# Redesigning an antibody Fv against a Salinarchaeum halobacterial output domain-containing protein

Target sequence: MGDNGATPASVRVVRSLADAQGMDPSELTFRLGDVIDTDALDAMAAHDGNGWELSFEVEDHEVRVVPGEPIVVDGTEYH

Starting Fv, with heavy (HC) and light (LC) chains each numbered sequentially: VH: EVKLHQSGAELVNPGASVKISCKAPGYTFTNYYMEWVKQRPGHGLEWIGEINLKNGRTNYNEKFKDKATFTADTSSNTAYMQLSSLTSDDSAVYYCAKVHEEYWGQGTTVTVSS VL: DIELTQSPSSMYASLGERVTITCKASQDIYDFLNWFQQKPGKSPKTLIYHADKLADGVPSRFSGSGSGQDYSLIISSLEFEDMGIYYCLQHLWPPFTFGGGTKLELK

In silico complex, binder last:
């Protein structure tokens, strides 16, 4: 019920990358902000618009972000 | 056993620079962020910034961006922090830490003579 | 910057007492919060990571709770060796920030 809509996309990406690696988020050895502008990502995801998707790599993982959809890491959806 | 070993205490004149080392014998440094933290006597902890030992990217607390400079030498598993233009406000204990691995260095006391 | 406000700044408590220390963040930090203990003359020691996960070798009388902006460190039954200063840290986004600390003293 709106919980994913309240959580910024950047935080959802961090959690999804942790889940994909079987890790707690505090164990991750990267900063998402070193790869992508997290403020820009969050602003885009909070906008009502659709029709875009974003793909990028963090370490050896491919991340895909689509408005209104679960984060995808290496082809697997994470909630 | 000390997992992160820092260089010894420094007594320095105002306006000088100091370079603190932080070594992790037996560990691969290149896979982790190294955090640097300041603690003034009887005061709290302040995050100075961090360096990514894999790619050299740095993130500085804006308060310290003109004070601290981070470097690293992966061949010796050593991180460095240089503090410049020292004043009495820079007198503190400085820690290196790998917060995700629950390791802190023993601290390096810097005393700036007044 | 994300500000952390710890309460209380200092306190006295008796052996065996339940102690609660709080940390309030200026925005949601989504459980990216660690707790540290620092005894006099020593480096800080991690007690709790990711809001509620007990670090290796830390006694089970320590626990963490909370979510969003409001987090707590709990000592279920205070022991003599628990004297010291306790800090919270958010590590969601740089600059990482510490709370102001809570000095815990025995009565």
């Amino acid at each position: 019920m709106g919980d994913n809509g309240a959580t910024p996309a950047s935080v959802r990406v961090v959690r999804s990358l942790a889940d994909a690696q079987g890790m707690d988020p505090s164990e991750l050895t990267f900063r998402l902000g070193d790869v992508i502008d997290t403020d820009a990502l969050d602003a885009m995801a909070a906008h009502d618009g659709n029709g875009w998707e974003l793909s990028f790599e963090v370490e050896d993982h491919e991340v895909r972000v689509v408005p209104g959809e679960p984060i995808v890491v290496d082809g697997t959806e994470y909630h | 056993e000390v997992k992160l070993h820092q260089s010894g205490a420094e007594l320095v004149n105002p306006g000088a620079s100091v370079k603190i080392s932080c070594k992790a014998p037996g560990y691969t440094f290149t896979n982790y962020y190294m955090e640097w933290v300041k603690q003034r006597p009887g005061h709290g902890l302040e995050w100075i910034g961090e360096i990514n030992l894999k790619n050299g990217r740095t993130n500085y607390n804006e308060k310290f961006k003109d004070k601290a400079t981070f470097t690293a030498d992966t061949s010796s598993n050593t991180a460095y922090m240089q503090l410049s233009s020292l004043t009495s406000d820079d007198s503190a204990v400085y820690y290196c830490a790998k917060v995700h691995e629950e390791y802190w260095g023993q601290g390096t006391t810097v005393t700036v003579s007044s | 910057d994300i500000e952390l406000t710890q309460s209380p700044s200092s306190m006295y408590a008796s052996l065996g007492e339940r102690v609660t220390i709080t940390c309030k963040a200026s925005q949601d930090i989504y459980d990216f919060l660690n707790w540290f203990q620092q005894k006099p003359g020593k480096s800080p020691k991690t007690l709790i990571y990711h809001a509620d996960k007990l670090a290796d070798g830390v006694p089970s009388r320590f626990s963490g709770s909370g979510s969003g902006q409001d987090y707590s460190l709990i000592i279920s039954s205070l022991e003599f060796e628990d004297m010291g200063i306790y800090y919270c840290l958010q590590h969601l986004w740089p600059p990482f920030t510490f709370g102001g600390g809570t000095k815990l003293e025995l009565k």

All structures here, and all gains, losses and ties in binding, were computed rather than measured.

## Around target R31 and D34, and the light-chain rim

The first mutant was HC Y33L + HC H100G. The tyrosine had rested against target T29, F30 and R31 and hydrogen-bonded to target D34, while the histidine grazed target S26, L28 and R31. With these changes, the target was predicted to be held more tightly, and the mutant became the baseline. HC L33 kept only target T29, HC G100 skimmed target S26, and HC N59 picked up a hydrogen bond to target D34. Smaller side chains may have let the target settle more comfortably.

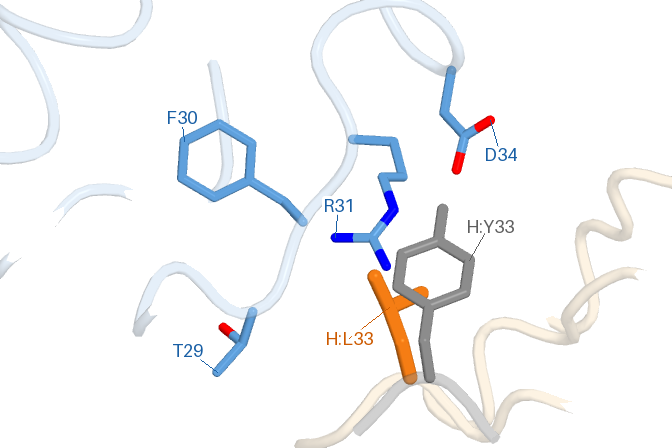
HC Y33L beside target T29, F30, R31 and D34, with the old side chain gray, the new one orange and target residues blue. Only one of the repeated predictions is pictured each time, with dashes for its possible hydrogen bonds; only those that persist from model to model count as bonds in the text.

Next came HC N59A + LC Y30L + LC Y49D + LC W93K. HC N59 had bonded to target D34, and LC Y30 had covered target T7, P8 and V11, with a backbone hydrogen bond to target R15. LC Y49 had met target D24, and LC W93 target S10 and T38. According to the prediction, this mutant bound far worse than the baseline. It had no reliable pose, but stripping aromatic surface and placing an acid beside target D24 were plausible causes.

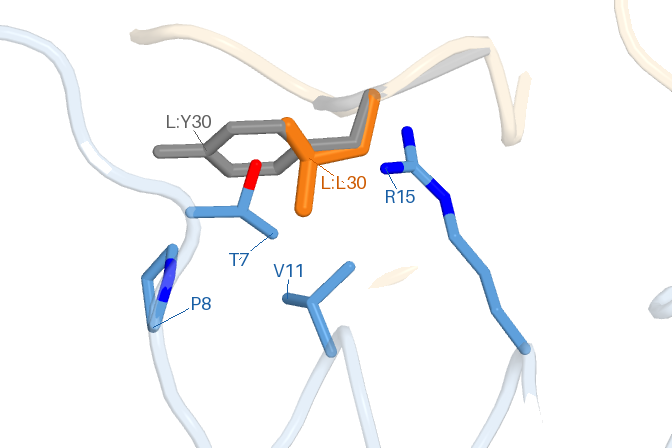
LC Y30L, overlaid on the baseline pose, near target T7, P8, V11 and R15.

HC E50Q + HC N59Y + LC Y49N + LC F96V altered, respectively, a salt bridge to target R31, the hydrogen bond to target D34, and packing against target D24 and R31. The modelled complex held together far less tightly than the baseline. No dependable pose emerged, though neutralizing a partner of target R31 while shrinking the ring beside it may have been costly.

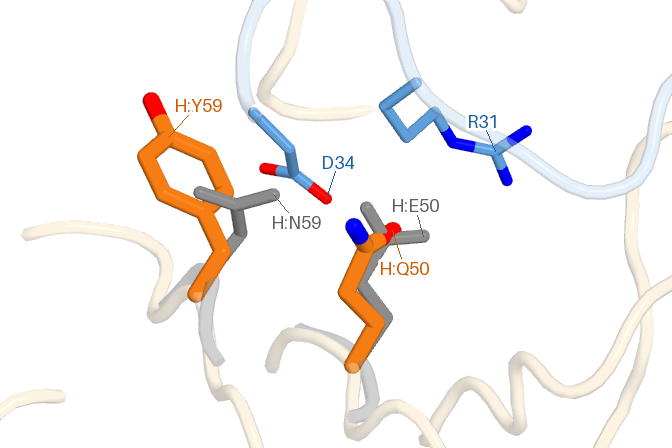
HC E50Q + HC N59Y, overlaid on the baseline pose, near target R31 and D34.

HC L33K + LC Y30R replaced the leucine against target T29 and the tyrosine over target T7, P8 and V11. The pair was predicted to impair binding severely, and its placement was uncertain. Both sites may prefer a hydrophobic surface to a flexible, positively charged side chain.

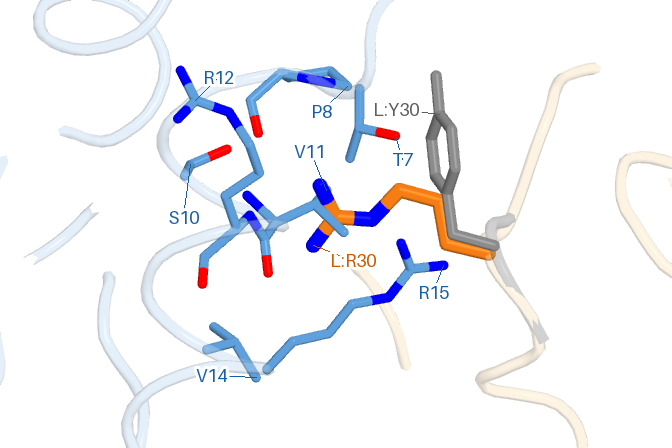
LC Y30R, overlaid on the baseline pose, near target T7, P8, V11 and R15.

## Along target D24 to T29

In HC E102K + LC H91N, the glutamate had lacked a stable contact and the histidine had leaned on target S26. According to the structural model, binding increased, and both changes were kept. HC K102 found no steady partner, LC N91 only brushed target S26, and LC W93 gained packing on target V14. Relief of crowding or longer-range attraction to this acidic target could each have helped.

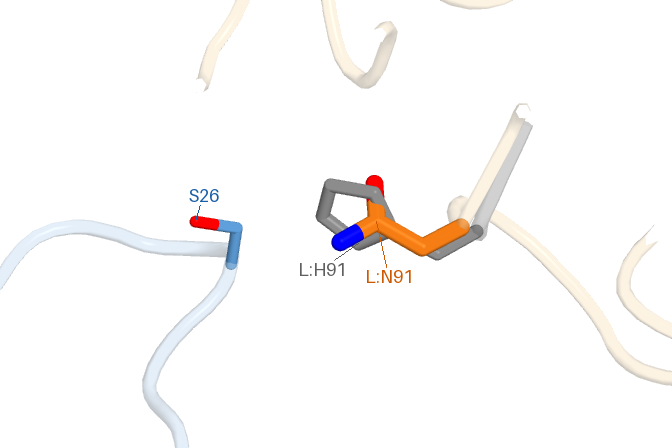
LC H91N beside target S26.

HC N31L + HC Y32L + HC E50D + LC L92V followed. HC N31 had bonded to the target E27 backbone and lain against target T29, which HC Y32 grazed. HC E50 had paired with target R31, and LC L92 had skimmed target V11. The predicted interaction suffered. HC L31 lost its contacts, and HC D50 kept the salt bridge without the packing. LC W93 shifted from target S10, V14 and T38 to target P8 and V11. Leucine's nonpolar side chain and aspartate's shorter reach were likely contributors.

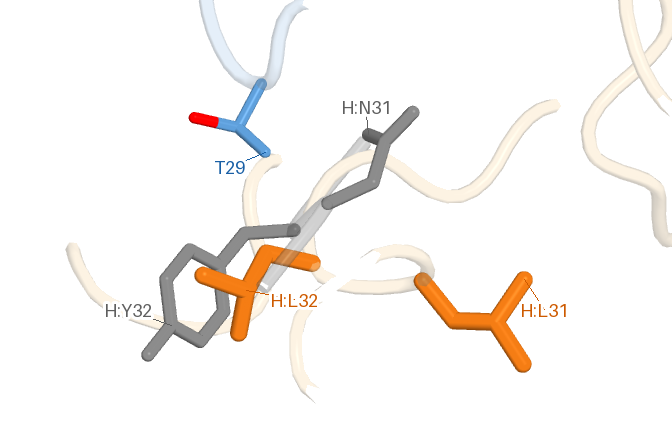
HC N31L + HC Y32L near target T29, with the baseline overlaid on the new pose.

HC N31Y + HC N52T + LC F32L + LC H50G replaced that same HC N31, an asparagine grazing target T29, a phenylalanine against target V14 and P25, and a histidine against target D24 and P25. If adopted, the set was expected to hold the target more weakly. Neither new HC residue kept a steady contact, LC L32 retained only target P25, and LC G50 scarcely reached target D24. LC W93 also left target V14. Losing the rings around the target proline may have loosened the fit.

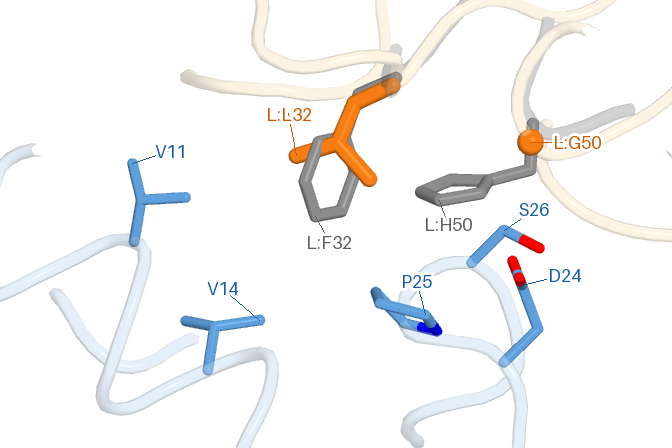
LC F32L + LC H50G near target V14, D24 and P25.

## CDR-H3 and the light chain facing target V11 to R15

HC V99R, on its own, replaced a valine with no lasting target contact. According to the prediction, it bound worse than the baseline. The arginine sat near target R31, suggesting charge repulsion in this pose, and LC W93 lost target V14.

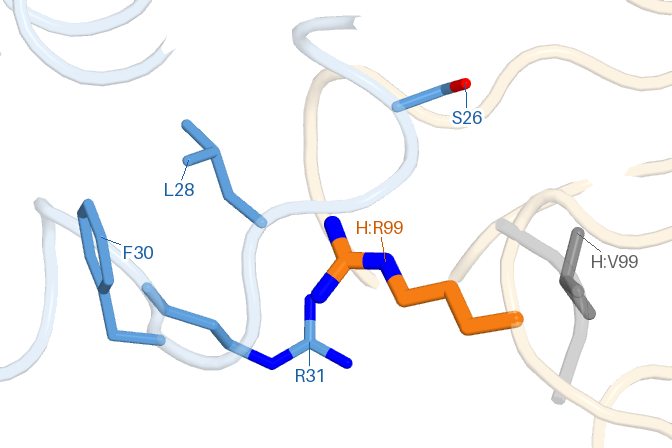
HC V99R among target S26, L28, F30 and R31.

HC V99R + LC L33V changed that valine along with a leucine that also lacked steady contacts. The modelled complex was less tight than the baseline. This time the arginine merely grazed target S26, HC E50 came near the like-charged target D34, and LC W93 again lost target V14. The bulky arginine may have disturbed the fit without finding a partner.

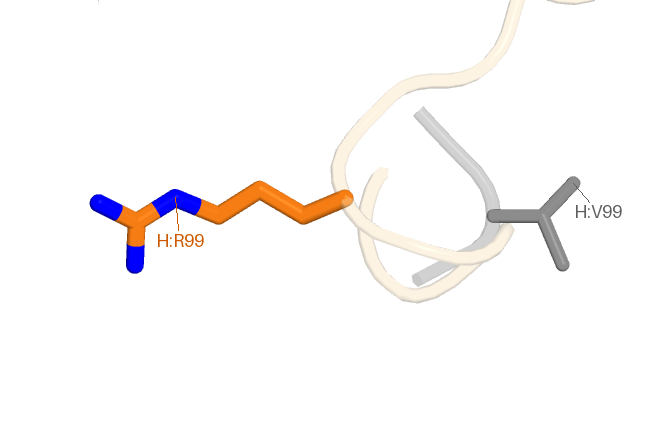
HC V99R, with the baseline overlaid on the new pose and no target residue near enough to draw.

HC V99R + LC W93Y also replaced the tryptophan lying on target S10, V14 and T38. The pair made little predicted difference to binding. The arginine brushed target S26, and the tyrosine target P8 and V11. Since the arginine alone had fared worse, the tyrosine apparently offset its cost, though these faint contacts did not show how.

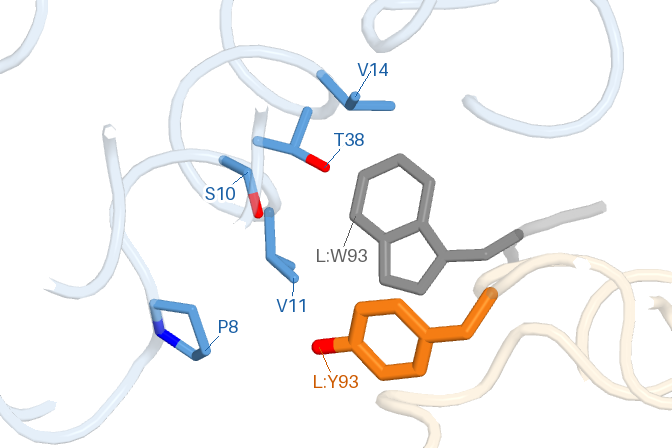
LC W93Y near target P8, S10, V11, V14 and T38.

LC D31E lengthened an aspartate that had no regular partner. According to the structural model, binding was essentially unaffected, and the baseline stayed. The glutamate reached target R15 to form a salt bridge, but LC W93 lost target V14, possibly cancelling the benefit.

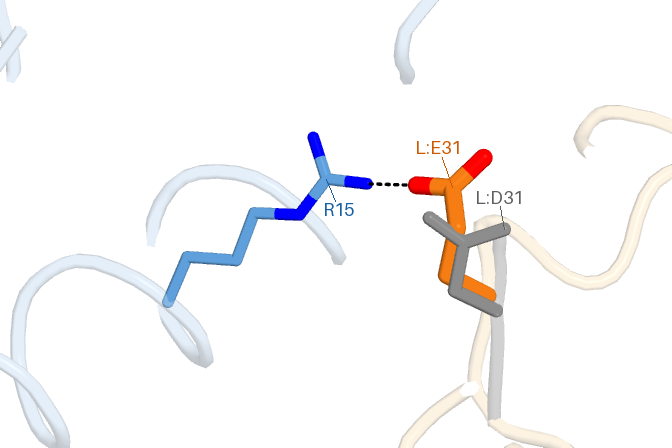
LC D31E beside target R15.

HC V99R + LC D31E + LC W93Y + LC P94L revisited the noncontacting valine and aspartate and the packed tryptophan, and replaced a proline that grazed target R31. The predicted interaction benefited, and this became the baseline. HC R99 now formed a salt bridge with target E27, as did LC E31 with target R15. HC G100 bonded backbone to backbone with target S26, and LC L92 settled against target V11, while LC Y93 and LC L94 made only glancing contacts. Removing the proline may have helped the loops adjust, but the other changes were never tried all together without it, so the credit belonged to the combination.

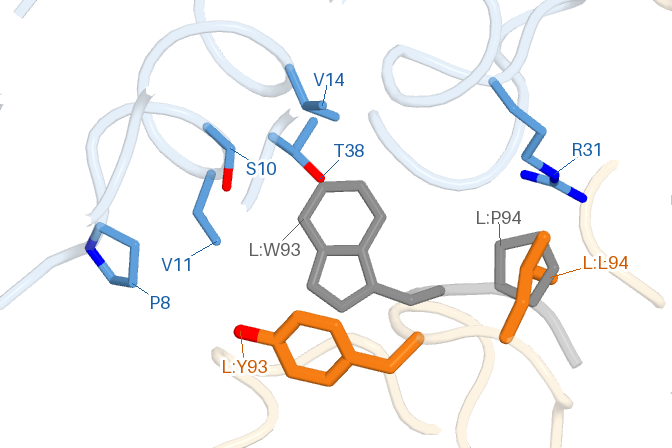
LC W93Y + LC P94L near target P8, V11, V14 and R31.

HC N59K + HC R99K + LC E31Y + LC F32K altered the hydrogen bond to target D34, the salt bridges to target E27 and R15, and the ring against target V14 and P25. With these changes, the target was expected to be held far more weakly. The pose could not be trusted, but a lysine on that hydrophobic patch was a reasonable suspect.

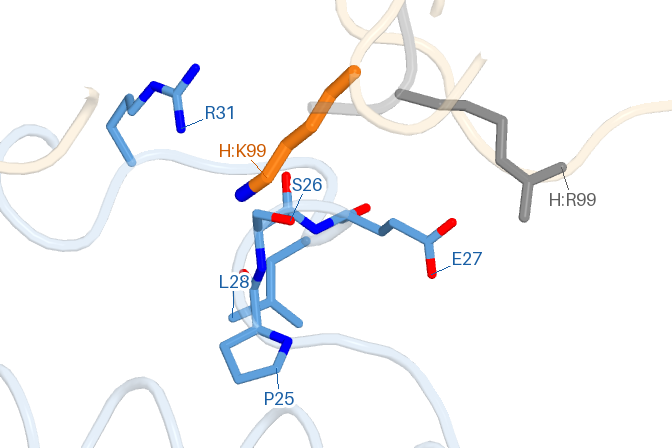
HC R99K, overlaid on the baseline pose, near target S26, E27, L28 and R31.

HC T30W + HC R99K replaced a threonine skimming target T29 and the arginine paired with target E27. According to the prediction, this mutant bound much like the baseline, which was retained. The tryptophan still only skimmed target T29. The lysine bonded to the target L28 backbone and lay against target L28 and the like-charged R31, while HC N31 gained packing on target T29 and LC K53 on target D24. However, HC E35 lost its bridge to target R31, and HC G100 its bond to target S26. Gains and losses seemingly balanced.

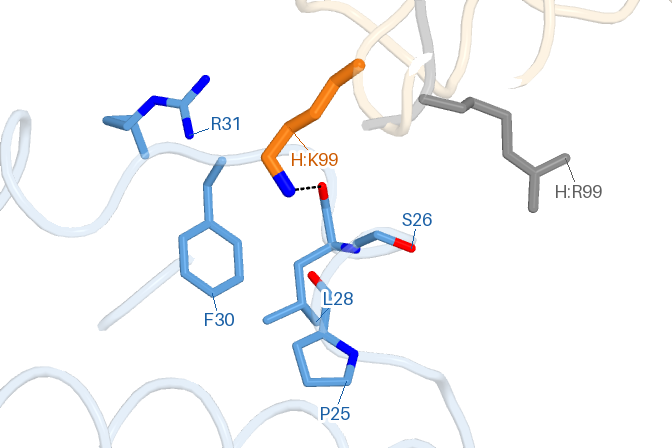
HC R99K near target S26, L28 and R31, with the baseline overlaid on the new pose.

## The CDR2 loops and the periphery

In HC N52Q + LC A55E, the asparagine had just reached target T29 and the alanine had no steady contact. The modelled complex was tighter than the baseline, so both changes were carried forward. HC Q52 hydrogen-bonded to the target T29 backbone and rested on target F30, whereas LC E55 remained unengaged. Glutamine's extra reach offered a plausible explanation, although it was not tested alone.

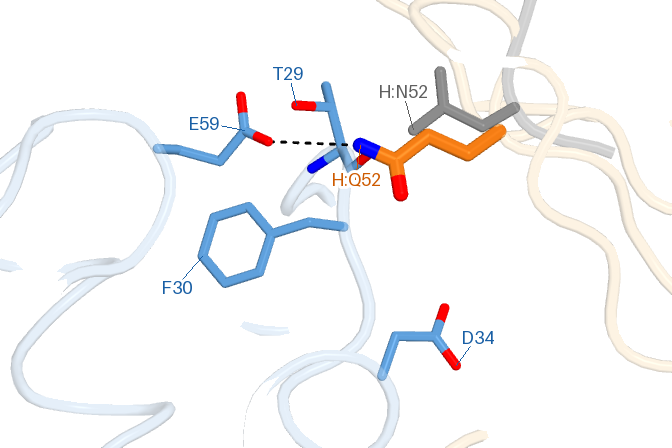
HC N52Q near target T29, F30, D34 and E59.

LC Y49F + LC L92I changed residues lying against target D24 and V11, respectively. The pair was predicted to make no real difference and was not kept. Both contacts survived, suggesting that the tyrosine hydroxyl and the leucine's exact branching mattered little.

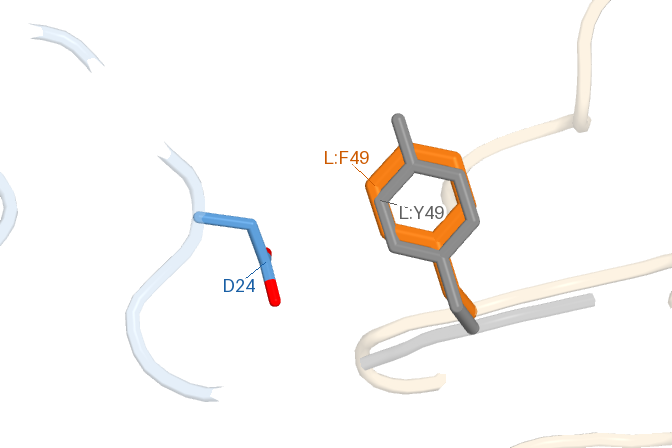
LC Y49F beside target D24.

HC F29S replaced a CDR-H1 phenylalanine with no persistent target contact. According to the structural model, it increased binding, and it was kept. The serine made no steady contact either, while HC K102 lost packing on target E27 and LC K53 lost its salt bridge to target D24. The contacts did not explain the gain.

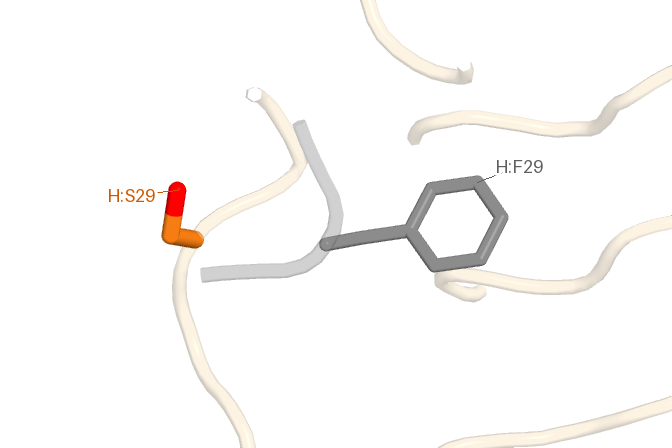
HC F29S, with the baseline overlaid on the new pose and no target residue near enough to draw.

## The whole interface

That mutant was the best overall, with a confidently modelled interface and far better predicted binding than the start. It carried HC F29S + Y33L + N52Q + V99R + H100G + E102K and LC D31E + A55E + H91N + W93Y + P94L.

Final sequence: VH: EVKLHQSGAELVNPGASVKISCKAPGYTSTNYLMEWVKQRPGHGLEWIGEIQLKNGRTNYNEKFKDKATFTADTSSNTAYMQLSSLTSDDSAVYYCAKRGEKYWGQGTTVTVSS VL: DIELTQSPSSMYASLGERVTITCKASQDIYEFLNWFQQKPGKSPKTLIYHADKLEDGVPSRFSGSGSGQDYSLIISSLEFEDMGIYYCLQNLYLPFTFGGGTKLELK

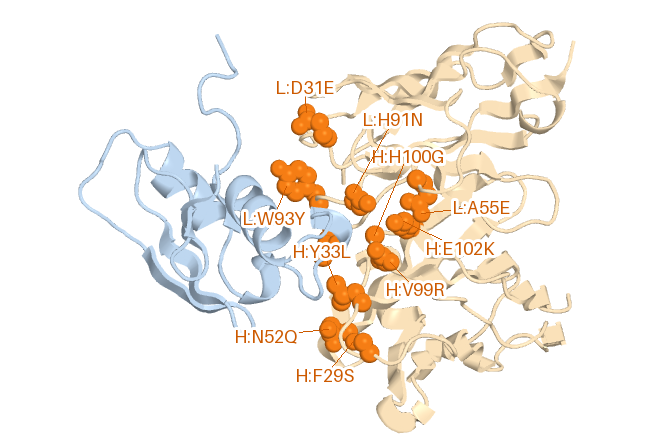
The final complex, with the target pale blue, the Fv pale orange and side chains that differ from the start as orange spheres.

The predictions favored complementary charges with enough reach: HC E35 and E50 for target R31, HC R57 for target D34, and LC E31 for target R15. HC R99 paired with target E27, but only after accompanying light-chain changes. Amides suited HC 52 and 59, bonding to the target T29 backbone and target D34, while HC N31 and L33 rested against target T29.

On the light chain, they favored rings: LC Y30 over target T7, P8 and V11, LC F32 and H50 around target P25, tyrosine or phenylalanine at LC 49 against target D24, and LC F96 against target R31. Leucine or isoleucine at LC 92 suited target V11.

They disfavored mutants that shrank those rings or swapped them for charges, shortened or neutralized HC E50, or replaced HC N31 or N59. Those changes always came in groups, so each is a likely liability rather than an isolated cause.